Student: The target is the bacterial protein ApaG: MNQVNKVDITVETQYLKNQIPGKDKYAFAYKISIHNNGQQSVQLLNRYWLITDGNGEKTEVQGAGVIGEQPHIQIGDSFQYTSGAVLDTPVGTMQGYYEMQREDGERFQAEINVFSLAVPNAVN

The starting design is a 91-residue minibinder: SVKELFKSLIAQGYSDEELRQTFFSIIKDLYLKGEPLSKIEETIKEIKAGGFPQNAVFDLVKLMQKYFGESDDPRARRVFAIFIKVLVDFA

In silico complex, binder last:
């Protein structure tokens, strides 16, 4: 782990009951907290998500920013946002990275460790 | 306007919790008065445009889901769907 680029990412999730009209769709909200423990301020430029449903089918999402923003995150500060995902199955996972740019212009990827999306009690 | 109301509350330093409760109270009042869904949608858009903070959104989703999303009233569930559409961008 490179101490100069230390970005801590945590996630909280929430199943959104009765949210999608029609059958076989499951909506979730997730809160991302991004904390800059590095040695420079950073700007979040781009996102990448790999979303895997309960059938193992994968969807990739890439785009500029998050929630229409490319936030600057100062040393020691955090940025938090809420977004959503829709799965074709009651369980699945998300993982990916943010492409960040340091104030000196260098870019790096801040990894988003895999996390689960699940309808409560959707176990076997 | 609710846009200007929220700009003012934020400038006065209202906490995320106070802003969540204000949002919830406004929408609940419109719903209980039987206001059209279009009016409720415009009100939510106005509050968003007023700068409703991203830090307050996730716990507001929980609150709105409990009252509207989990309701037996289909109109209440429509209010929740509108709220999610306007306030929660999907990946």
């Amino acid at each position: 782990m490179n101490q100069v680029n230390k970005v801590d990412i945590t996630v909280e999730t929430q199943y959104l009951k009765n949210q999608i009209p029609g059958k076989d769709k499951y909506a979730f909200a997730y809160k991302i907290s991004i904390h800059n423990n590095g040695q420079q301020s950073v700007q979040l430029l781009n996102r990448y998500w790999l979303i895997t449903d309960g059938n193992g089918e994968k969807t990739e999402v890439q785009g500029a920013g998050v929630i229409g923003e490319q936030p600057h995150i100062q040393i020691g500060d955090s940025f938090q946002y809420t977004s959503g995902a829709v799965l074709d199955t009651p369980v699945g996972t998300m993982q990916g990275y943010y492409e960040m740019q340091r104030e000196d212009g260098e870019r790096f990827q801040a990894e988003i460790n895999v996390f689960s999306l699940a309808v409560p009690n959707a176990v076997n | 306007s609710v846009k200007e109301l929220f700009k003012s509350l934020i400038a006065q330093g209202y906490s995320d919790e106070e802003l969540r409760q204000t949002f919830f109270s406004i929408i609940k009042d419109l719903y209980l008065k039987g206001e059209p869904l279009s009016k409720i949608e415009e009100t939510i858009k106005e509050i968003k445009a007023g700068g409703f903070p991203q830090n307050a959104v996730f716990d507001l989703v929980k609150l709105m889901q409990k009252y509207f999303g989990e309701s037996d009233d289909p109109r209440a569930r429509r209010v929740f769907a509108i709220f999610i559409k306007v306030l929660v961008d999907f990946a």

How does it sit?

Tutor: The structures and binding effects here are computed estimates, which only experiments could confirm. On binder helix 4, F58 lies across target E12, T13, Q14, A29, Y30 and K31, all in strands, while K62 forms a salt bridge with target E12. Binder Q54 and Q65 hydrogen-bond to the target's backbone. From helix 5, F80 and I84 rest against target loop residues L16 and Q19. The binder's tail, residues 88 to 91, runs along target S83 and G84.

Student: What happens with G69K and A81L in the binder?

Tutor: The mutant is predicted to bind more weakly. Both original residues only graze the target loop. K69 now hydrogen-bonds to the backbone of target K17 and N18, and L81 meets target Q19, but binder R77 and I84 lose their contacts with N18 and Q19, respectively. The added bulk may displace its neighbours.

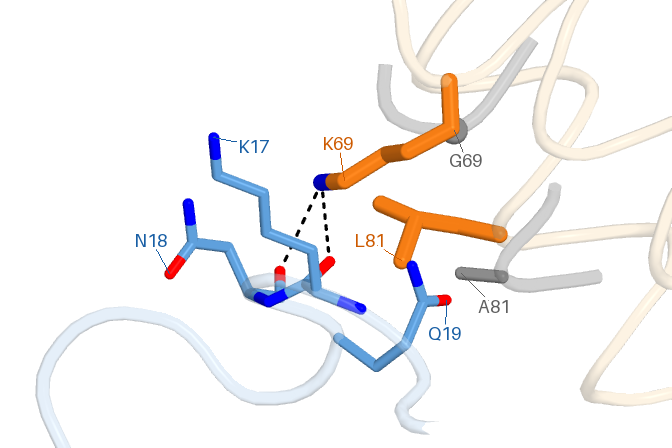
G69K and A81L beside target K17, N18 and Q19, with old side chains gray, new ones orange and target residues blue. Dashes in these pictures mark polar contacts in a single prediction; the text follows the consensus of the predictions, so the two can differ.

Student: And K62G with I84K?

Tutor: The modelled interaction gets far weaker. Glycine gives up the salt bridge to target E12, while K84 still lies against target L16 and Q19, putting a charge beside a leucine. Either could hurt, and glycine may also loosen the helix.

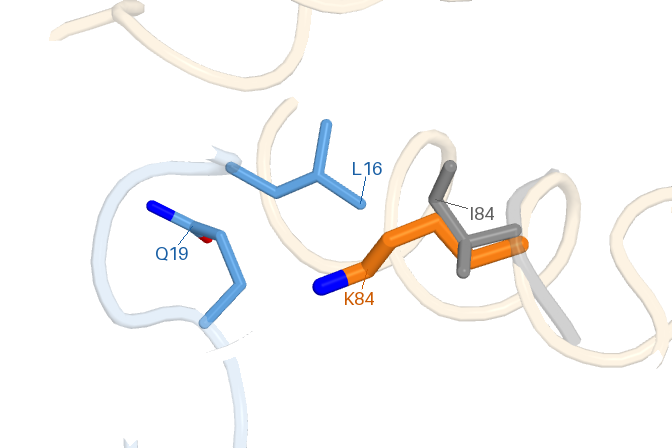
I84K beside target L16 and Q19.

Student: What about D89N, in the tail?

Tutor: Predicted binding is about the same. Asparagine keeps the hydrogen bonds to target S83 and G84. These use the binder's backbone, which probably explains why the charge is dispensable.

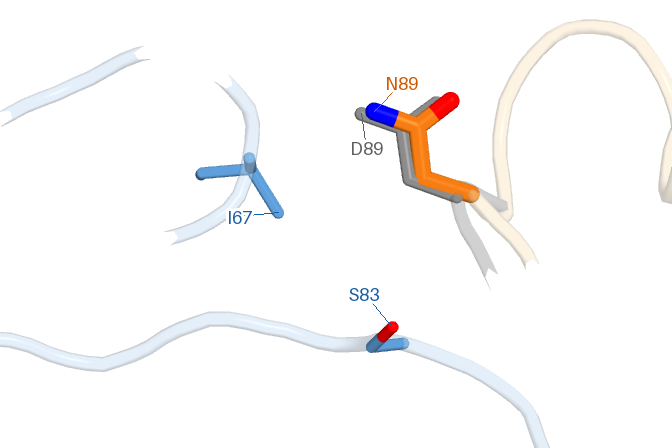
D89N near target I67 and S83.

Student: How does F58D fare?

Tutor: It is far less likely to bind, by the model. The ring spanned two target strands, and with aspartate no reliable pose emerges. A short, charged side chain presumably cannot replace that broad packing surface.

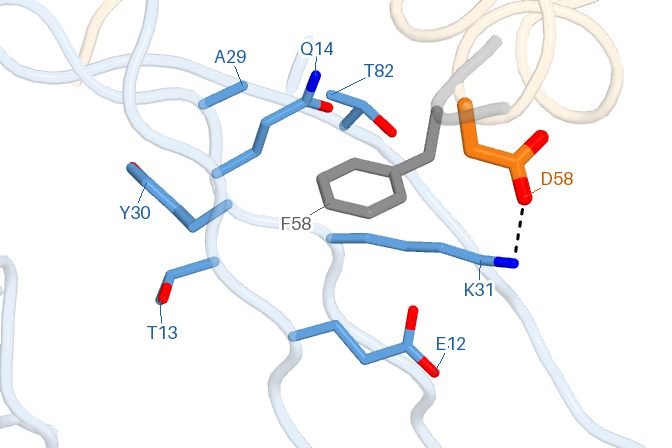
F58D with target E12 to Q14 and A29 to K31.

Student: And F58E with Q65D?

Tutor: That mutant is far inferior by the score. It removes both the ring and the glutamine that bonded to the backbone of target Y15 and K17. Its placement is too uncertain to describe new contacts.

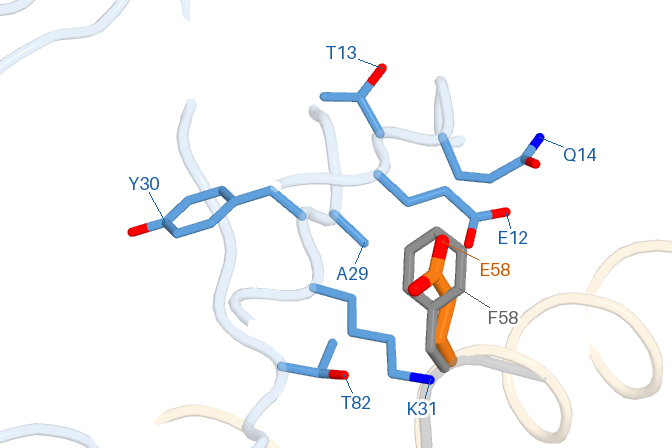
F58E laid onto the incumbent's pose, near target E12, A29 and K31.

Student: What does N55T do?

Tutor: It leaves the modelled interaction essentially unchanged. On helix 4, asparagine only skims target K31 and Q80, and threonine skims Q80, so little seems at stake.

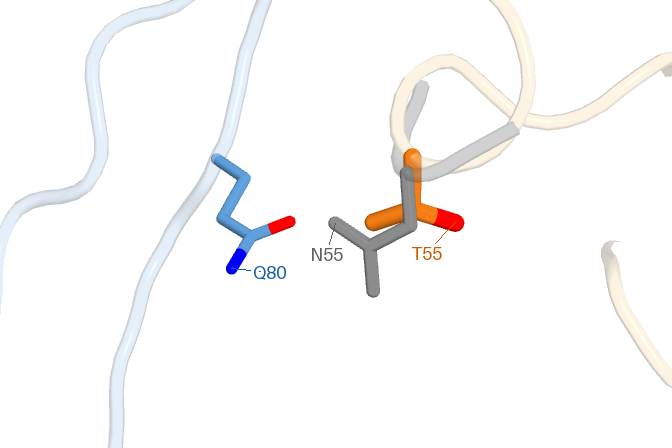
N55T beside target Q80.

Student: And F58V?

Tutor: It is predicted to bind far more weakly, and the binder cannot be placed with confidence. Being hydrophobic is apparently not enough: valine lacks the ring's reach across the strands and is less suited to a helix.

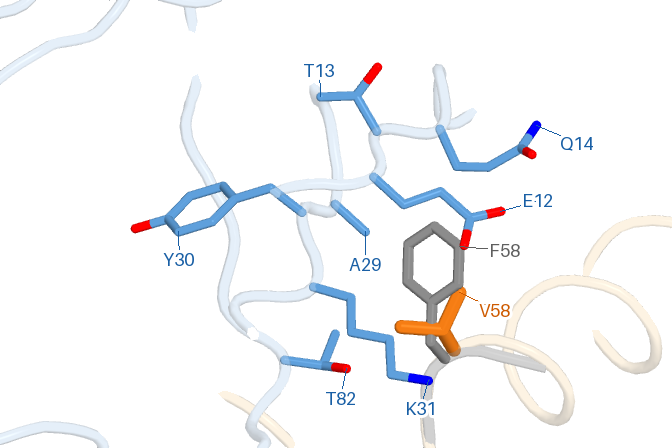
F58V laid onto the incumbent's pose, near target Q14, A29 and K31.

Student: What about L87F with D89P?

Tutor: This mutant is predicted to bind more tightly and becomes the incumbent, so both replacements carry forward. P89 keeps the backbone bonds to target S83 and G84 and adds packing against target I67. Binder V88 and F90 also gain contacts with target T82 and A27, respectively. Proline may stiffen the tail in a useful shape. Position 87 has no lasting target contact with either side chain, but it could contribute indirectly.

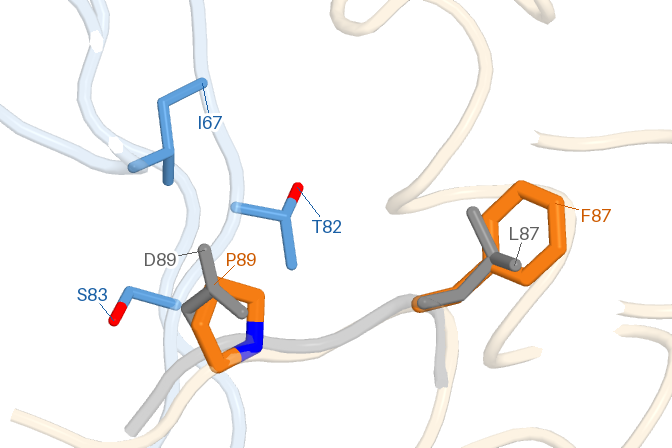
D89P and L87F with target I67, T82 and S83.

Student: How do R77D and A91Q compare with that?

Tutor: They are about level by the score. D77 largely lets go of target N18, and binder G69 loses a backbone bond to it. Q91 keeps the bond to target G84, adds a backbone bond to target R47 and touches target V61. Gains and losses may cancel.

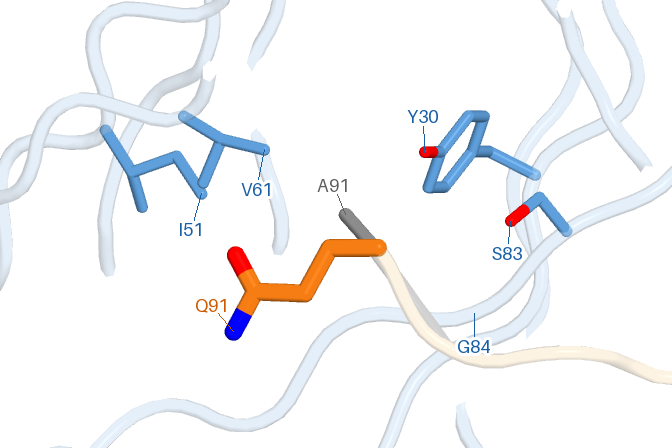
A91Q among target I51, V61 and G84.

Student: And I84F with A91D?

Tutor: The modelled interaction gets weaker. F84 extends its packing to target A29, and D91 gains a salt bridge to target R47 and hydrogen bonds to target Y30 and W49. However, binder Q65 loses its bond to target Y15, and binder F90 leaves target A27. Stripping water from aspartate might cost more than its bonds repay, but the contacts alone don't settle it.

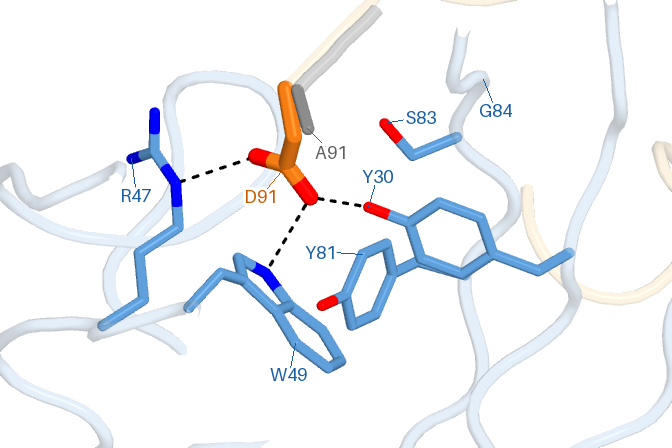
A91D among target Y30, R47 and W49.

Student: What does A91P do?

Tutor: Predicted binding hardly moves. Proline has no amide hydrogen, and it trades the backbone bond with target G84 for one with target R47, plus packing on G84 and A85. Binder F80 also loses touch with target Q19. The incumbent stays.

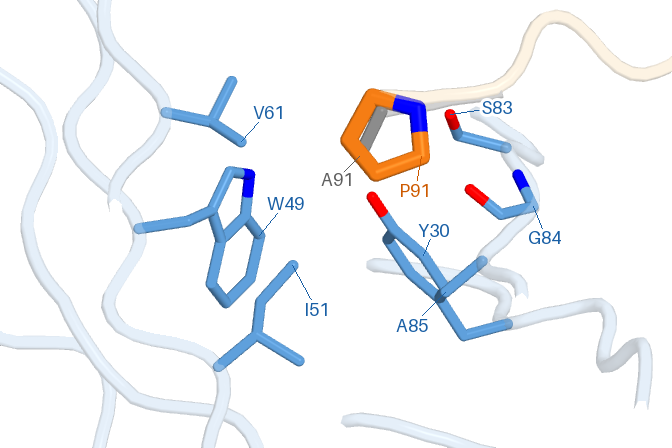
A91P near target I51, G84 and A85.

Student: And F80Y?

Tutor: It is less likely to bind, by the model. Phenylalanine rests on target Q19, whereas tyrosine only brushes that loop, perhaps because its hydroxyl fits poorly there. A new hydrogen bond from binder N55 to target K31 evidently doesn't compensate.

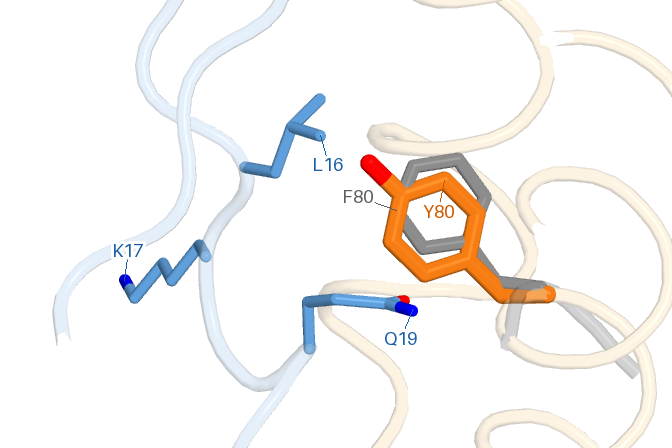
F80Y beside target L16, K17 and Q19.

Student: What about V2A with F90G?

Tutor: The pair is superior by the score, and both join the incumbent. Position 2, on helix 1, makes no persistent target contact either way. Glycine gives up the ring's packing on target A27, G84, A85 and V86, but its backbone bonds to target S83, and that of binder A91 reaches target R47. A more flexible tail may settle better, though neither replacement is tested alone.

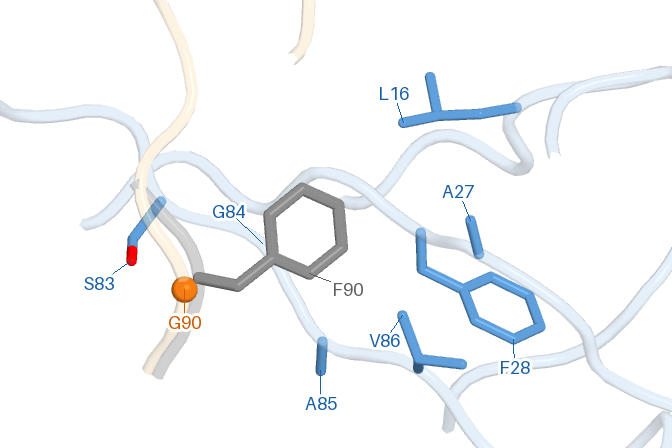
F90G with target A27 and S83 to V86.

Student: And A91P on this incumbent?

Tutor: Now the modelled interaction gets stronger, and the replacement is kept. Proline retains the backbone bond to target R47, loses the one to target G84 and nestles against hydrophobic target I51. That contact was absent when it followed binder F90, so the neighbouring glycine plausibly lets it sit differently.

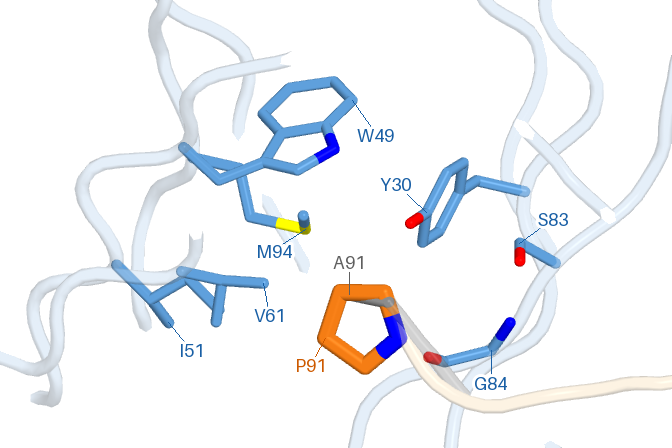
A91P near target W49, I51 and M94.

Student: How about F58Q with K62Q?

Tutor: The mutant is predicted to bind more weakly. Q58 hydrogen-bonds to target T82 and the backbone of A29, but its packing shrinks to target A29 and K31. Q62 forfeits the salt bridge to target E12, and binder Q54 loses its bond to T82. The new polar contacts seem a poor exchange.

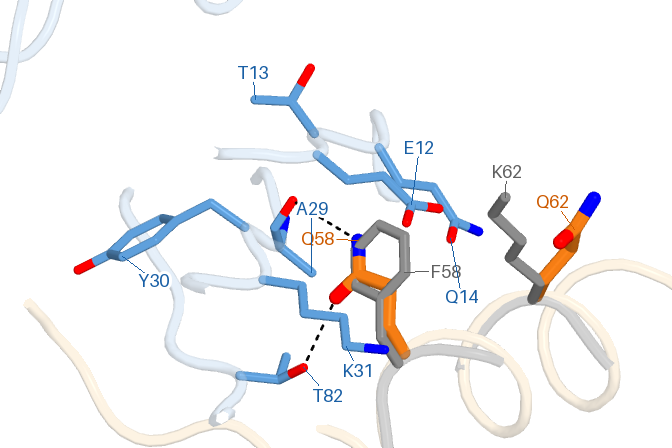
F58Q and K62Q with target E12, A29, K31 and T82.

Student: And E70K with R77N?

Tutor: They make no clear difference to predicted binding. Position 70, on helix 4, hardly reaches the target loop with either charge. N77 loses arginine's packing on target N18, and helix 5 sheds some contact with target L16 and Q19, suggesting that this edge has some slack.

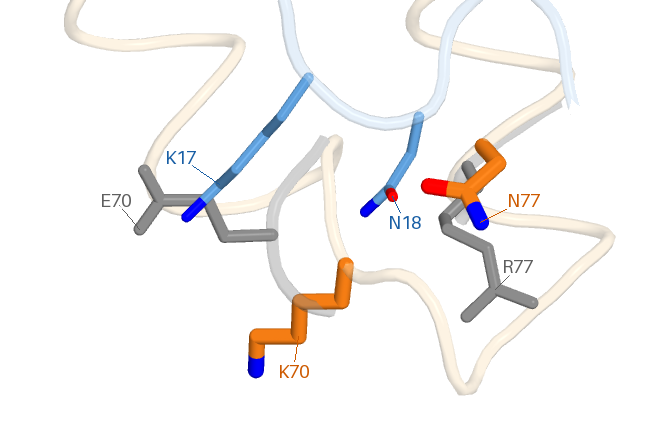
E70K and R77N beside target K17 and N18.

Student: What of N55L with R77H?

Tutor: The mutant is about as likely to bind, by the model. L55 leans on target Q80 as asparagine does in the incumbent. H77 keeps the packing on target N18 and adds a hydrogen bond, which may gain little over bonding to water.

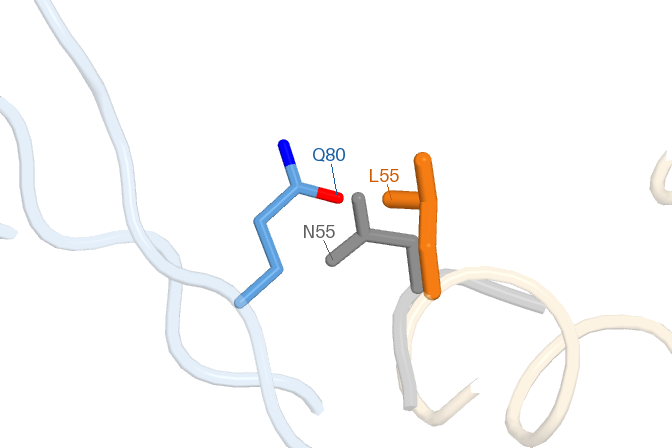
N55L beside target Q80.

Student: And F58H with Q65V?

Tutor: The modelled interaction gets far weaker. Histidine covers much of phenylalanine's patch, but loses target Q14 and the backbone bond to target T82. Valine cannot make glutamine's hydrogen bonds to target Y15 and K17, and scarcely reaches L16. The two effects can't be separated here.

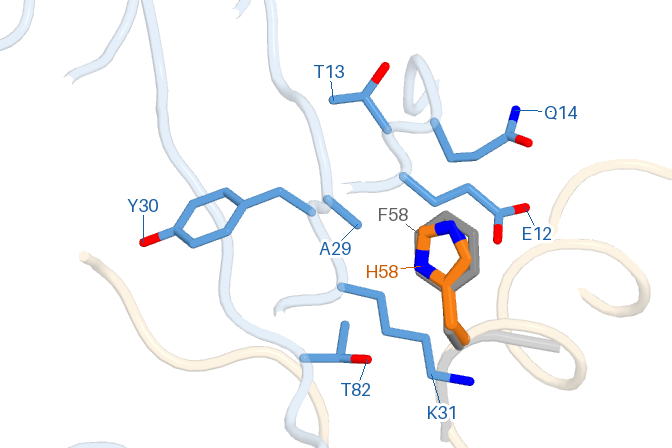
F58H with target E12 to Q14, A29 to K31 and T82.

Student: Which design comes out best overall?

Tutor: The one carrying V2A, L87F, D89P, F90G and A91P, which is predicted to bind far more tightly than the start, with a confidently modelled interface: SAKELFKSLIAQGYSDEELRQTFFSIIKDLYLKGEPLSKIEETIKEIKAGGFPQNAVFDLVKLMQKYFGESDDPRARRVFAIFIKVFVPGP

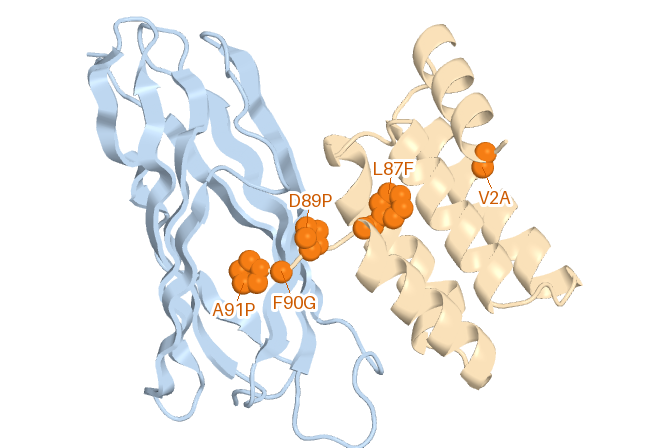
The final complex, with the target pale blue, the binder pale orange and side chains that differ from the start as orange spheres.

Student: So what does this target want from a binder?

Tutor: The predictions favor phenylalanine at binder position 58, spread across the target's strands. Every mutant lacking it fares worse, and aspartate or valine alone is enough for a large drop. They also favor keeping K62 opposite target E12, Q65 bonded to the target loop's backbone, and a hydrophobic I84, although that evidence comes from paired replacements. At position 80, phenylalanine is preferred to tyrosine.

In the tail, backbone shape appears to matter more than bulk: P89, G90 and P91 together make backbone bonds to target S83, G84 and R47 and pack against target I51. Binder positions 55, 70 and 77 tolerate the replacements tried. The predictions argue against enlarging positions 69 and 81 together, or combining F84 with D91, even though both changes create new contacts.